User: The target is alpha-ribazole phosphatase from Fusibacter, possibly just one domain of it: MSKKTLYLIRHCRPTLVDGQRRFIGQTDLPLSEDGVIQAKALGQFFKDKDIEAIYCSDLMRSYDTAKEIGLQNELHVQVITAFKEINLGQWEGETFAEIARCYPEAFQARGQDIGYFRPPEGESFIDLSKRVLPIFEKIIRQDNKSVVIVGHAGVNRMILCNLLNIQMKNMFKISQNYGGINIIQGKISDLRLKTLNMLLEEIRE

The starting binder is a nanobody: QVQLQESGGGLVQAGGSLRLSCAASGSISSILKMGWYRQAPGKQREFVAISSSGTIIYAGSVKGRFTISRDNAKNTVYLQMNSLEPEDTAVYYCNVLVNNEYYWGQGTQVTVSA

Co-folded model of the target and the binder:
Amino acid sequence: MSKKTLYLIRHCRPTLVDGQRRFIGQTDLPLSEDGVIQAKALGQFFKDKDIEAIYCSDLMRSYDTAKEIGLQNELHVQVITAFKEINLGQWEGETFAEIARCYPEAFQARGQDIGYFRPPEGESFIDLSKRVLPIFEKIIRQDNKSVVIVGHAGVNRMILCNLLNIQMKNMFKISQNYGGINIIQGKISDLRLKTLNMLLEEIRE
Amino acid sequence: QVQLQESGGGLVQAGGSLRLSCAASGSISSILKMGWYRQAPGKQREFVAISSSGTIIYAGSVKGRFTISRDNAKNTVYLQMNSLEPEDTAVYYCNVLVNNEYYWGQGTQVTVSA
């Protein structure tokens, strides 16, 4: 069988600190109780998919999502440190409102050049893609025919933009909800996005 | 087989300081990440700080007051907590990613009185 199936998943719902929208990159939030329920539903979904490998980042929300899938499918998860979410540096944990208010020029600069902007002590999305894409290429070239990658919104968007030749300035047009499943299939030379951001009924809101 | 030994908790008055430590022992081939979490009564466990491959990240509520550090020779992570506030009262948990698996400490109580 020459056809490869890749399930690219955004980790399940993390614990919210206070309900405010915050910059969360490498801030290592655990899954919420609802996130654990979502992860168990993902595990059930994969029981009849014959998945052969599961990869995740070293962030807890990614690892715990992948672990629930692995437990139900008798697979050991493989931690890939290069798959951790974008490092937002000094903006980690701050609210969008506070950054927009206190650093309006930097906030505007980010909006105008999403690919190259770096928060102080942080990464740009180009920096992110440079660490993510080479490891993604190695994974898809392995002999496994059906694999799961539990990533993050930014990581998944970089992979999808690269796969579909979508310019980075358009990355936020790609929806990536908690527990959302992207299904990519085909020969390695001609991988196609078959499903974008699918939410299982148990995972929806 | 990895064991975590936490120490350093206790009772302190507001404005005071405490230093937590957590040593990992056992069959250790690699340590990818060490960090601290806390859980206050009636709340979910929340992130405090991590140290991972030269990257250090703090929760916003503790930035500037708490400092995480590691002694890699002893497989130990520390949390120096300064300018403690009553809102910092919680059980503090060490968390490590060792040998491709997460391990949690048993927790140590930190109580900050007004």
């Amino acid at each position: 069988m020459s056809k490869k199936t890749l399930y690219l998943i955004r980790h399940c719902r993390p614990t919210l600190v206070d309900g405010q929208r915050r910059f969360i990159g490498q801030t290592d939030l655990p899954l919420s109780e609802d996130g654990v329920i979502q992860a168990k539903a993902l595990g059930q979904f994969f029981k009849d998919k014959d998945i052969e490998a599961i990869y995740c980042s070293d962030l807890m929300r990614s690892y715990d999502t992948a672990k629930e899938i692995g437990l139900q499918n008798e697979l050991h998860v493989q931690v890939i440190t290069a798959f951790k979410e974008i490092n937002l540096g000094q903006w980690e944990g701050e609210t969008f409102a506070e950054i927009a208010r206190c650093y309006p020029e930097a906030f505007q600069a980010r909006g105008q050049d999403i690919g190259y902007f770096r928060p102080p002590e942080g990464e740009s999305f180009i920096d992110l893609s440079k660490r993510v894409l080479p490891i993604f290429e190695k994974i898809i070239r392995q002999d496994n025919k059906s694999v799961v990658i539990v990533g993050h919104a930014g990581v998944n968007r970089m992979i999808l933009c690269n796969l579909l030749n979508i310019q980075m300035k358009n990355m936020f047009k790609i929806s990536q909800n908690y527990g959302g499943i992207n299904i990519i299939q085909g020969k390695i030379s001609d991988l196609r996005l078959k499903t974008l951001n699918m939410l299982l009924e148990e995972i929806r809101e | 087989q990895v064991q975590l030994q936490e120490s350093g908790g206790g009772l302190v008055q507001a404005g005071g300081s405490l230093r937590l430590s957590c040593a990992a022992s056992g069959s250790i081939s690699s340590i990818l990440k060490m960090g601290w979490y806390r859980q206050a009564p009636g709340k979910q466990r929340e992130f405090v700080a991590i140290s991972s491959s030269g990257t250090i990240i703090y929760a916003g509520s503790v930035k500037g007051r708490f400092t995480i550090s590691r002694d890699n020779a002893k497989n130990t992570v520390y949390l120096q907590m300064n300018s403690l506030e009553p809102e910092d009262t919680a059980v503090y948990y060490c968390n490590v990613l060792v040998n491709n698996e997460y391990y949690w400490g048993q927790g140590t109580q930190v109580t900050v009185s007004a």

Where does it sit?

Reply: It covers target loops bearing Thr27, Asp28, Asp58, Val79 and Lys84, along with helical Met60, Tyr63 and Lys67, using its three CDR loops and its framework. Numbering runs sequentially along each chain, without an antibody scheme. These structures and binding effects may be plausible, but all are computed and none measured.

User: What happens with leucine 97 to valine plus glutamate 101 to lysine?

Reply: Both are in CDR3, where Leu97 rests on the target's Asp58 and Glu101 forms a salt bridge with its Lys67. The mutant ranks far worse than the starting design, with no reliable pose. Lysine facing lysine could be repulsive, though the two mutations cannot be separated.

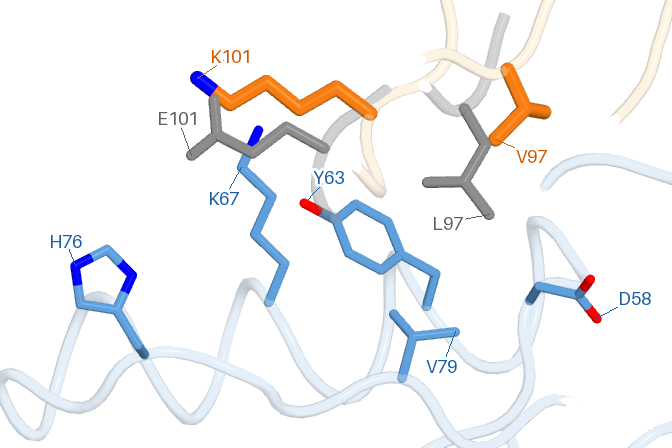
Glutamate 101 to lysine and leucine 97 to valine near target Asp58 and Lys67, with old side chains gray, new ones orange and target residues blue. In every panel, a dashed line is a polar contact in that particular model; the description keeps to bonds found in a majority of the models.

User: How about lysine 33 to histidine, serine 52 to valine and glutamate 101 to phenylalanine?

Reply: Lys33, in CDR1, pairs with the target's Asp28 and hydrogen-bonds to its Asp58 backbone. Ser52, in CDR2, grazes target Asp58 and Lys84, while Glu101 pairs with target Lys67. Predicted binding is greatly reduced, and the nanobody cannot be placed with confidence. Giving up two salt bridges at once is a plausible cause.

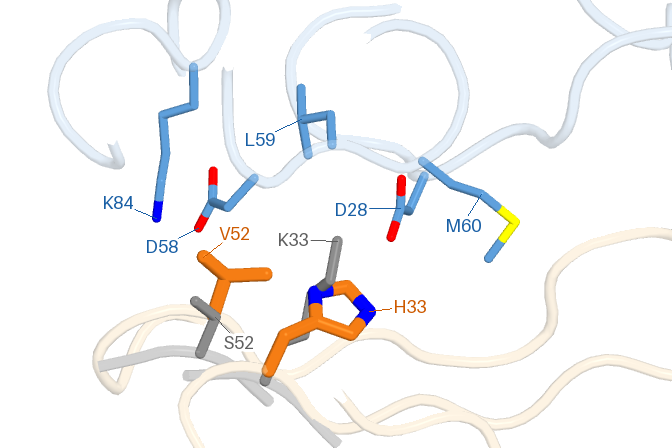
Lysine 33 to histidine and serine 52 to valine, overlaid on the earlier pose near target Asp28, Asp58 and Lys84.

User: And serine 52 to glutamate with asparagine 95 to valine?

Reply: Ser52 has only those light contacts, and Asn95, in CDR3, just brushes the target's Met60. This mutant ranks better and becomes the current lead. Glu52 forms a salt bridge with target Lys84, despite the like charge of Asp58 nearby, and Val95 settles against Met60. Either the charge pair or the hydrophobic contact could explain the gain. Elsewhere, the framework gains contacts with target Pro30, Ser32 and Glu33, while CDR3 loses hydrogen bonds to the target backbone at Val77 and Met60.

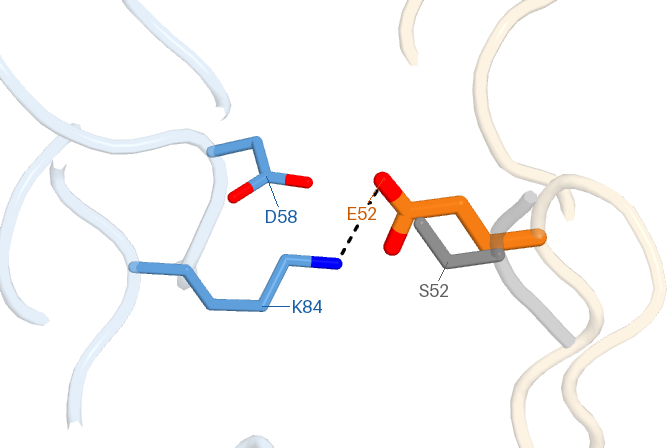
Serine 52 to glutamate beside target Asp58 and Lys84.

User: On that design, what does tyrosine 102 to leucine do?

Reply: Tyr102, in CDR3, lies against the target's Met60 and Tyr63, with hydrogen bonds to the Asp58 backbone and, through its own backbone, to Tyr63. The calculation strongly disfavors the mutant and finds no dependable pose. Leucine is hydrophobic too, so this patch probably needs the breadth of an aromatic ring.

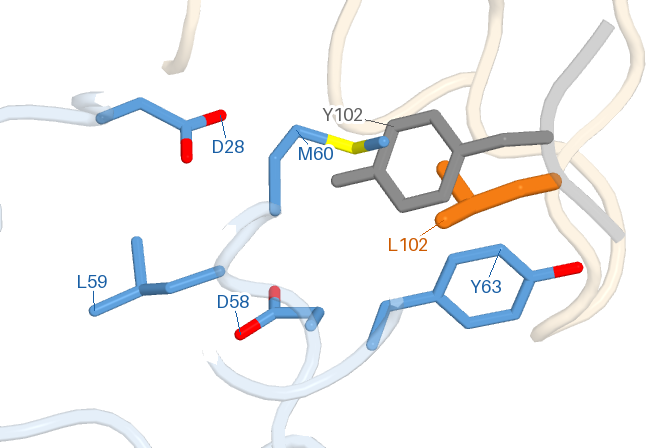
Tyrosine 102 to leucine near target Asp58, Met60 and Tyr63.

User: What about leucine 32 to isoleucine, leucine 97 to phenylalanine and tyrosine 102 to serine?

Reply: Leu32, in CDR1, touches the target's Thr81, Leu97 its Asp58, and Tyr102 its Met60 and Tyr63. The mutant ranks far below the current lead, without a credible pose. Losing the ring at 102 may be enough, but the other mutations could contribute.

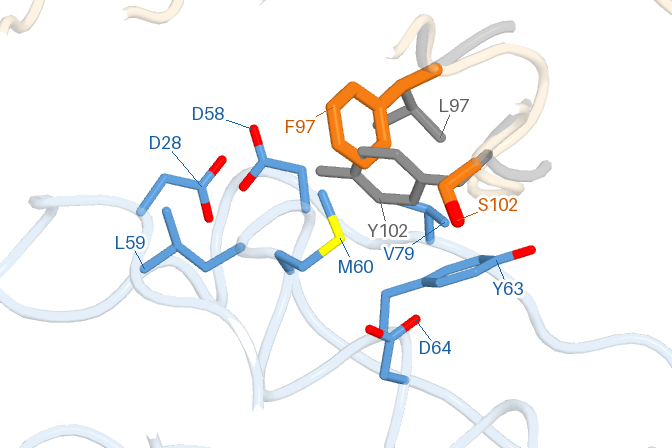
Tyrosine 102 to serine and leucine 97 to phenylalanine, overlaid on the earlier pose near target Asp58, Met60 and Tyr63.

User: And leucine 97 to glutamine with tyrosine 102 to threonine?

Reply: These side chains cover the target's Asp58 and its Met60–Tyr63 patch, respectively. The mutant is predicted to bind much more weakly, and its placement is uncertain. Both replacements are polar and threonine is small, so the pair probably gives up considerable nonpolar packing.

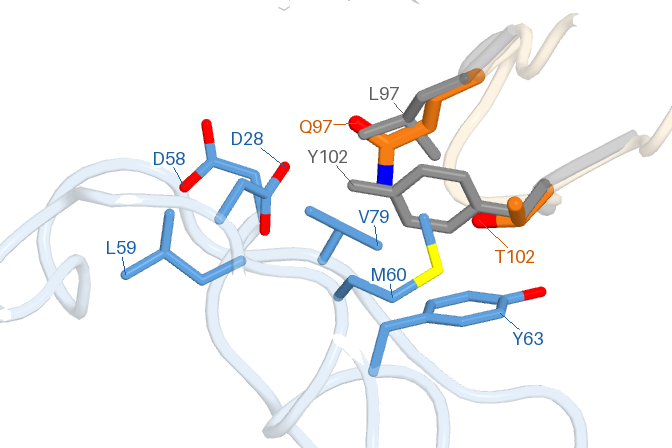
Tyrosine 102 to threonine and leucine 97 to glutamine, overlaid on the earlier pose near target Asp58, Met60 and Tyr63.

User: How does asparagine 100 to threonine fare?

Reply: Asn100, in CDR3, leans on the target's Val79 and hydrogen-bonds to its backbone. The mutant ranks worse, so asparagine stays. Thr100 still touches Val79 and forms hydrogen bonds with target His76 and Tyr63, the latter through its own backbone. However, the Val79 backbone bond disappears, as does binder Ile50's contact with target Asp28. The new bonds apparently fail to compensate.

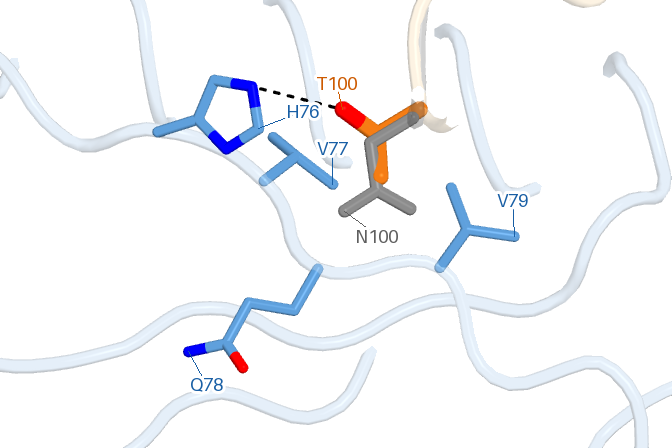
Asparagine 100 to threonine beside target His76 and Val79.

User: What of lysine 33 to histidine with tyrosine 102 to alanine?

Reply: Lys33 holds the target's Asp28 and Asp58 backbone, and Tyr102 covers its Met60 and Tyr63. Predicted binding falls sharply, and no trustworthy pose emerges. Histidine is shorter than lysine and mostly neutral, while alanine has no ring, so either loss could be responsible.

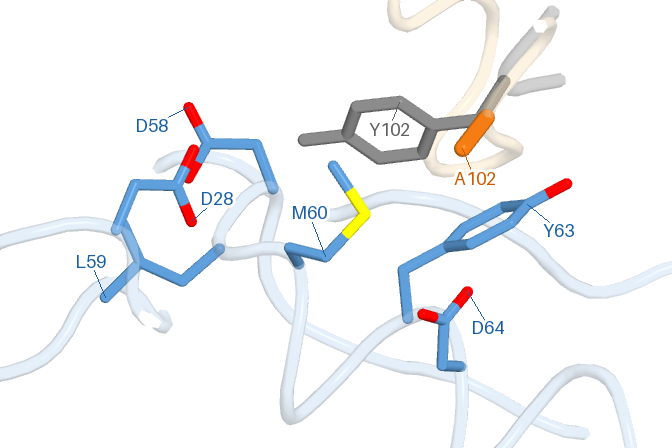
Tyrosine 102 to alanine, overlaid on the earlier pose near target Met60 and Tyr63.

User: And tyrosine 102 to tryptophan?

Reply: Here Tyr102 provides both packing on target Met60 and Tyr63 and its two hydrogen bonds. The mutant is predicted to bind more tightly and becomes the current lead. Trp102 keeps the packing without those bonds, suggesting that a broad aromatic surface matters more. The binder's Lys33 also gains packing and a salt bridge with target Asp58, though it now approaches the like charge of Lys84.

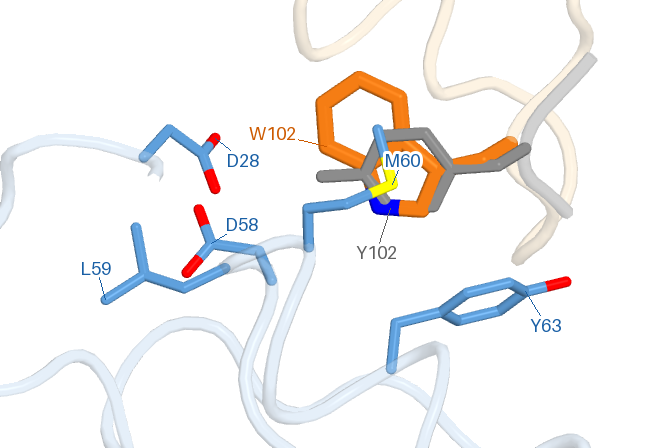
Tyrosine 102 to tryptophan near target Asp58, Met60 and Tyr63.

User: What happens with leucine 32 to glutamine plus tryptophan 102 to serine?

Reply: In the current lead, Leu32 only skims the target's Asp58 and Thr81, while Trp102 lies on its Met60 and Tyr63. This pair is heavily disfavored by the calculation, with no convincing pose. Removing the ring is the likelier cause, although this mutant cannot establish that.

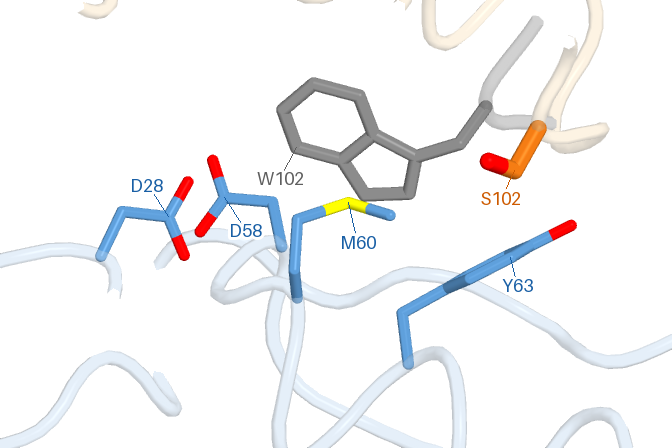
Tryptophan 102 to serine near target Met60 and Tyr63.

User: How about lysine 33 to alanine with tryptophan 102 to isoleucine?

Reply: Lys33 now bridges the target's Asp28 and Asp58, and Trp102 covers the neighboring hydrophobic patch. The mutant ranks far worse and lacks a well-defined pose. Alanine cannot pair with the aspartates, and isoleucine probably fits the patch poorly, as leucine seems to.

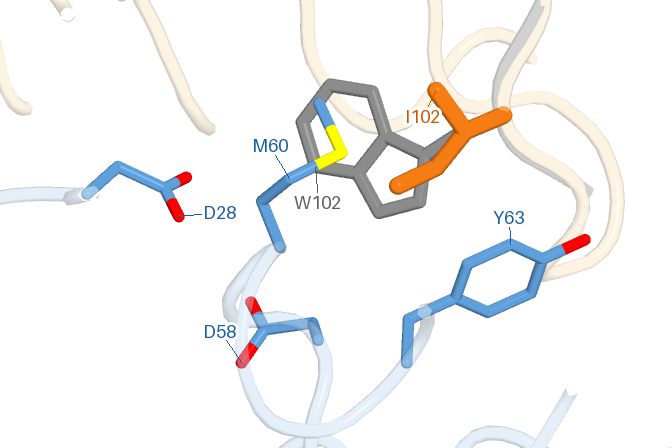
Tryptophan 102 to isoleucine, overlaid on the earlier pose near target Met60 and Tyr63.

User: And valine 98 to alanine?

Reply: Val98 is in CDR3 but has no persistent contact with the target. Predicted binding is essentially unchanged, and the current lead keeps valine. Ala98 makes no lasting contact either, which probably explains why the trim is tolerated.

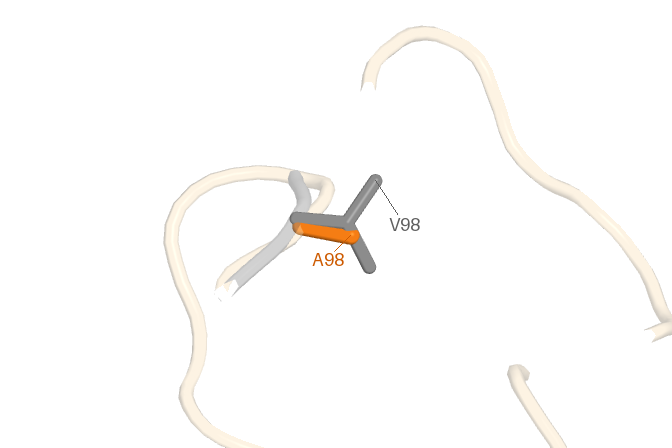
Valine 98 to alanine, with no target residue close enough to draw.

User: What about serine 53 to aspartate, isoleucine 56 to threonine and isoleucine 57 to serine?

Reply: All are in CDR2, and only Ile57 consistently touches the target, at Gln26 and Thr27. Predicted binding is improved, and all three mutations enter the current lead. Asp53 and Thr56 make no regular contact, and Ser57 merely grazes Thr27. The loop becomes more polar, but the contacts do not explain the gain or single out a mutation.

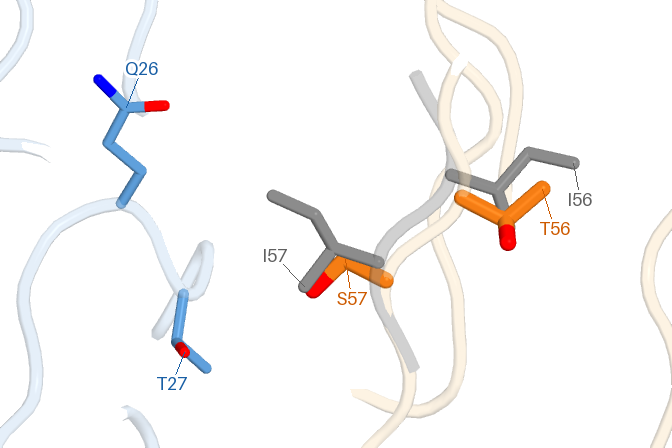
Isoleucine 57 to serine and isoleucine 56 to threonine, with target Gln26 and Thr27.

User: What does leucine 32 to glutamine do alone?

Reply: In this lead, Leu32 rests against the target's Asp58. The mutant ranks about the same, so leucine is retained. Gln32 has no stable contact. Binder Leu97 lets go of target Asp58, and Asn100 loses its bond to target Val79. Meanwhile, binder Ile50 and Trp102 gain packing on target Asp28, and Trp102 bonds to the Asp58 backbone. These shifts may cancel out. The result also points to serine 102 as the problem in the earlier pairing.

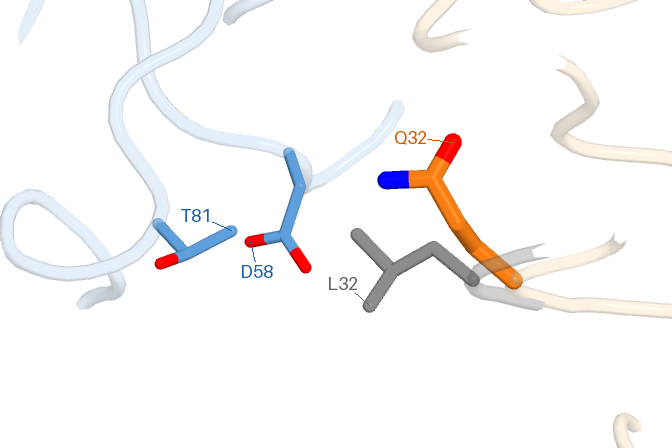
Leucine 32 to glutamine, with target Asp58 and Thr81.

User: And leucine 97 to lysine with glutamate 101 to tryptophan?

Reply: Leu97 sits on the target's Asp58, and Glu101 pairs with its Lys67. The calculation ranks this mutant much lower and gives no reliable placement. Losing that salt bridge or burying a new charge could be the reason.

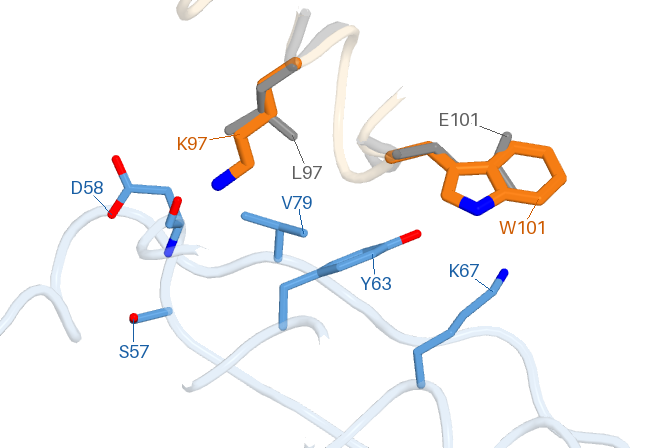
Glutamate 101 to tryptophan and leucine 97 to lysine, overlaid on the earlier pose near target Asp58 and Lys67.

User: What about lysine 33 to glutamate?

Reply: Lys33 pairs with both target aspartates, Asp28 and Asp58, and bonds to the Asp58 backbone, close to target Lys84. Predicted binding is drastically reduced, with no dependable pose. Glutamate would probably repel both aspartates, outweighing any attraction to Lys84. A need for positive charge here also fits the histidine and alanine mutants.

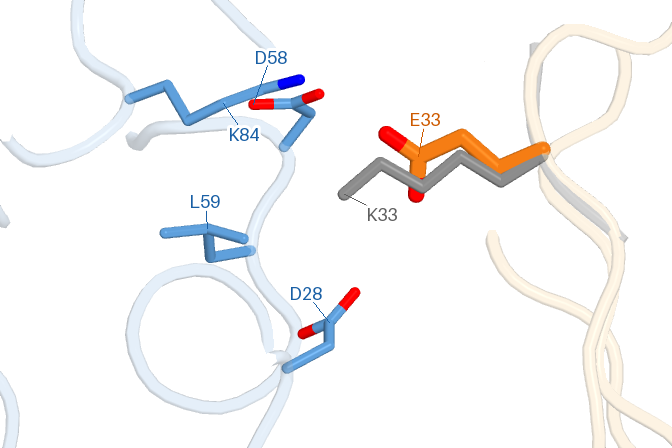
Lysine 33 to glutamate near target Asp28, Asp58 and Lys84.

User: Which design comes out best overall?

Reply: It carries serine 52 to glutamate, serine 53 to aspartate, isoleucine 56 to threonine, isoleucine 57 to serine, asparagine 95 to valine and tyrosine 102 to tryptophan. It ranks far better than the start and has a confidently predicted interface.

Its sequence is: QVQLQESGGGLVQAGGSLRLSCAASGSISSILKMGWYRQAPGKQREFVAISEDGTTSYAGSVKGRFTISRDNAKNTVYLQMNSLEPEDTAVYYCVVLVNNEWYWGQGTQVTVSA

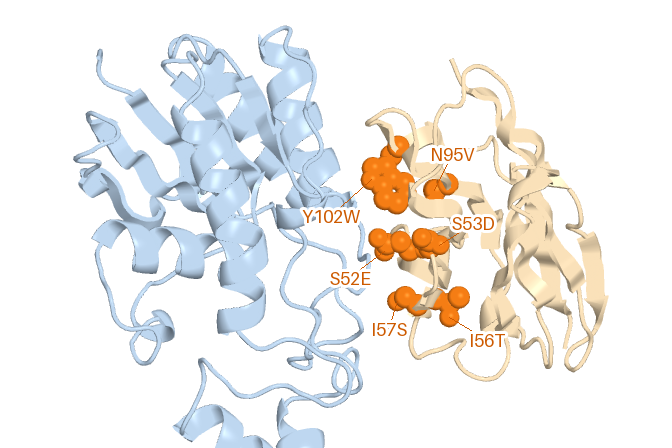
The final complex, with the target pale blue, the nanobody pale orange and side chains that differ from the start as orange spheres.

User: What does this target want from a binder?

Reply: The predictions favor a large aromatic side chain at binder position 102, tryptophan over tyrosine, against the target's Met60 and Tyr63. They also favor lysine at 33, between target Asp28 and Asp58, and asparagine over threonine at 100, beside target Val79.

Glu52 facing target Lys84 and Val95 near target Met60 are favored as a pair, and the polar residues at 53, 56 and 57 as a group. Leu97 and Glu101 look worth keeping, though neither is mutated alone. Framework Tyr37, Phe47 and Trp104, also untested, supply packing around target Asp28 and Met60. Positions 32 and 98 tolerate the single substitutions tried.

The clearest things to avoid, according to the predictions, are a small or aliphatic side chain at 102 and a negative charge at 33.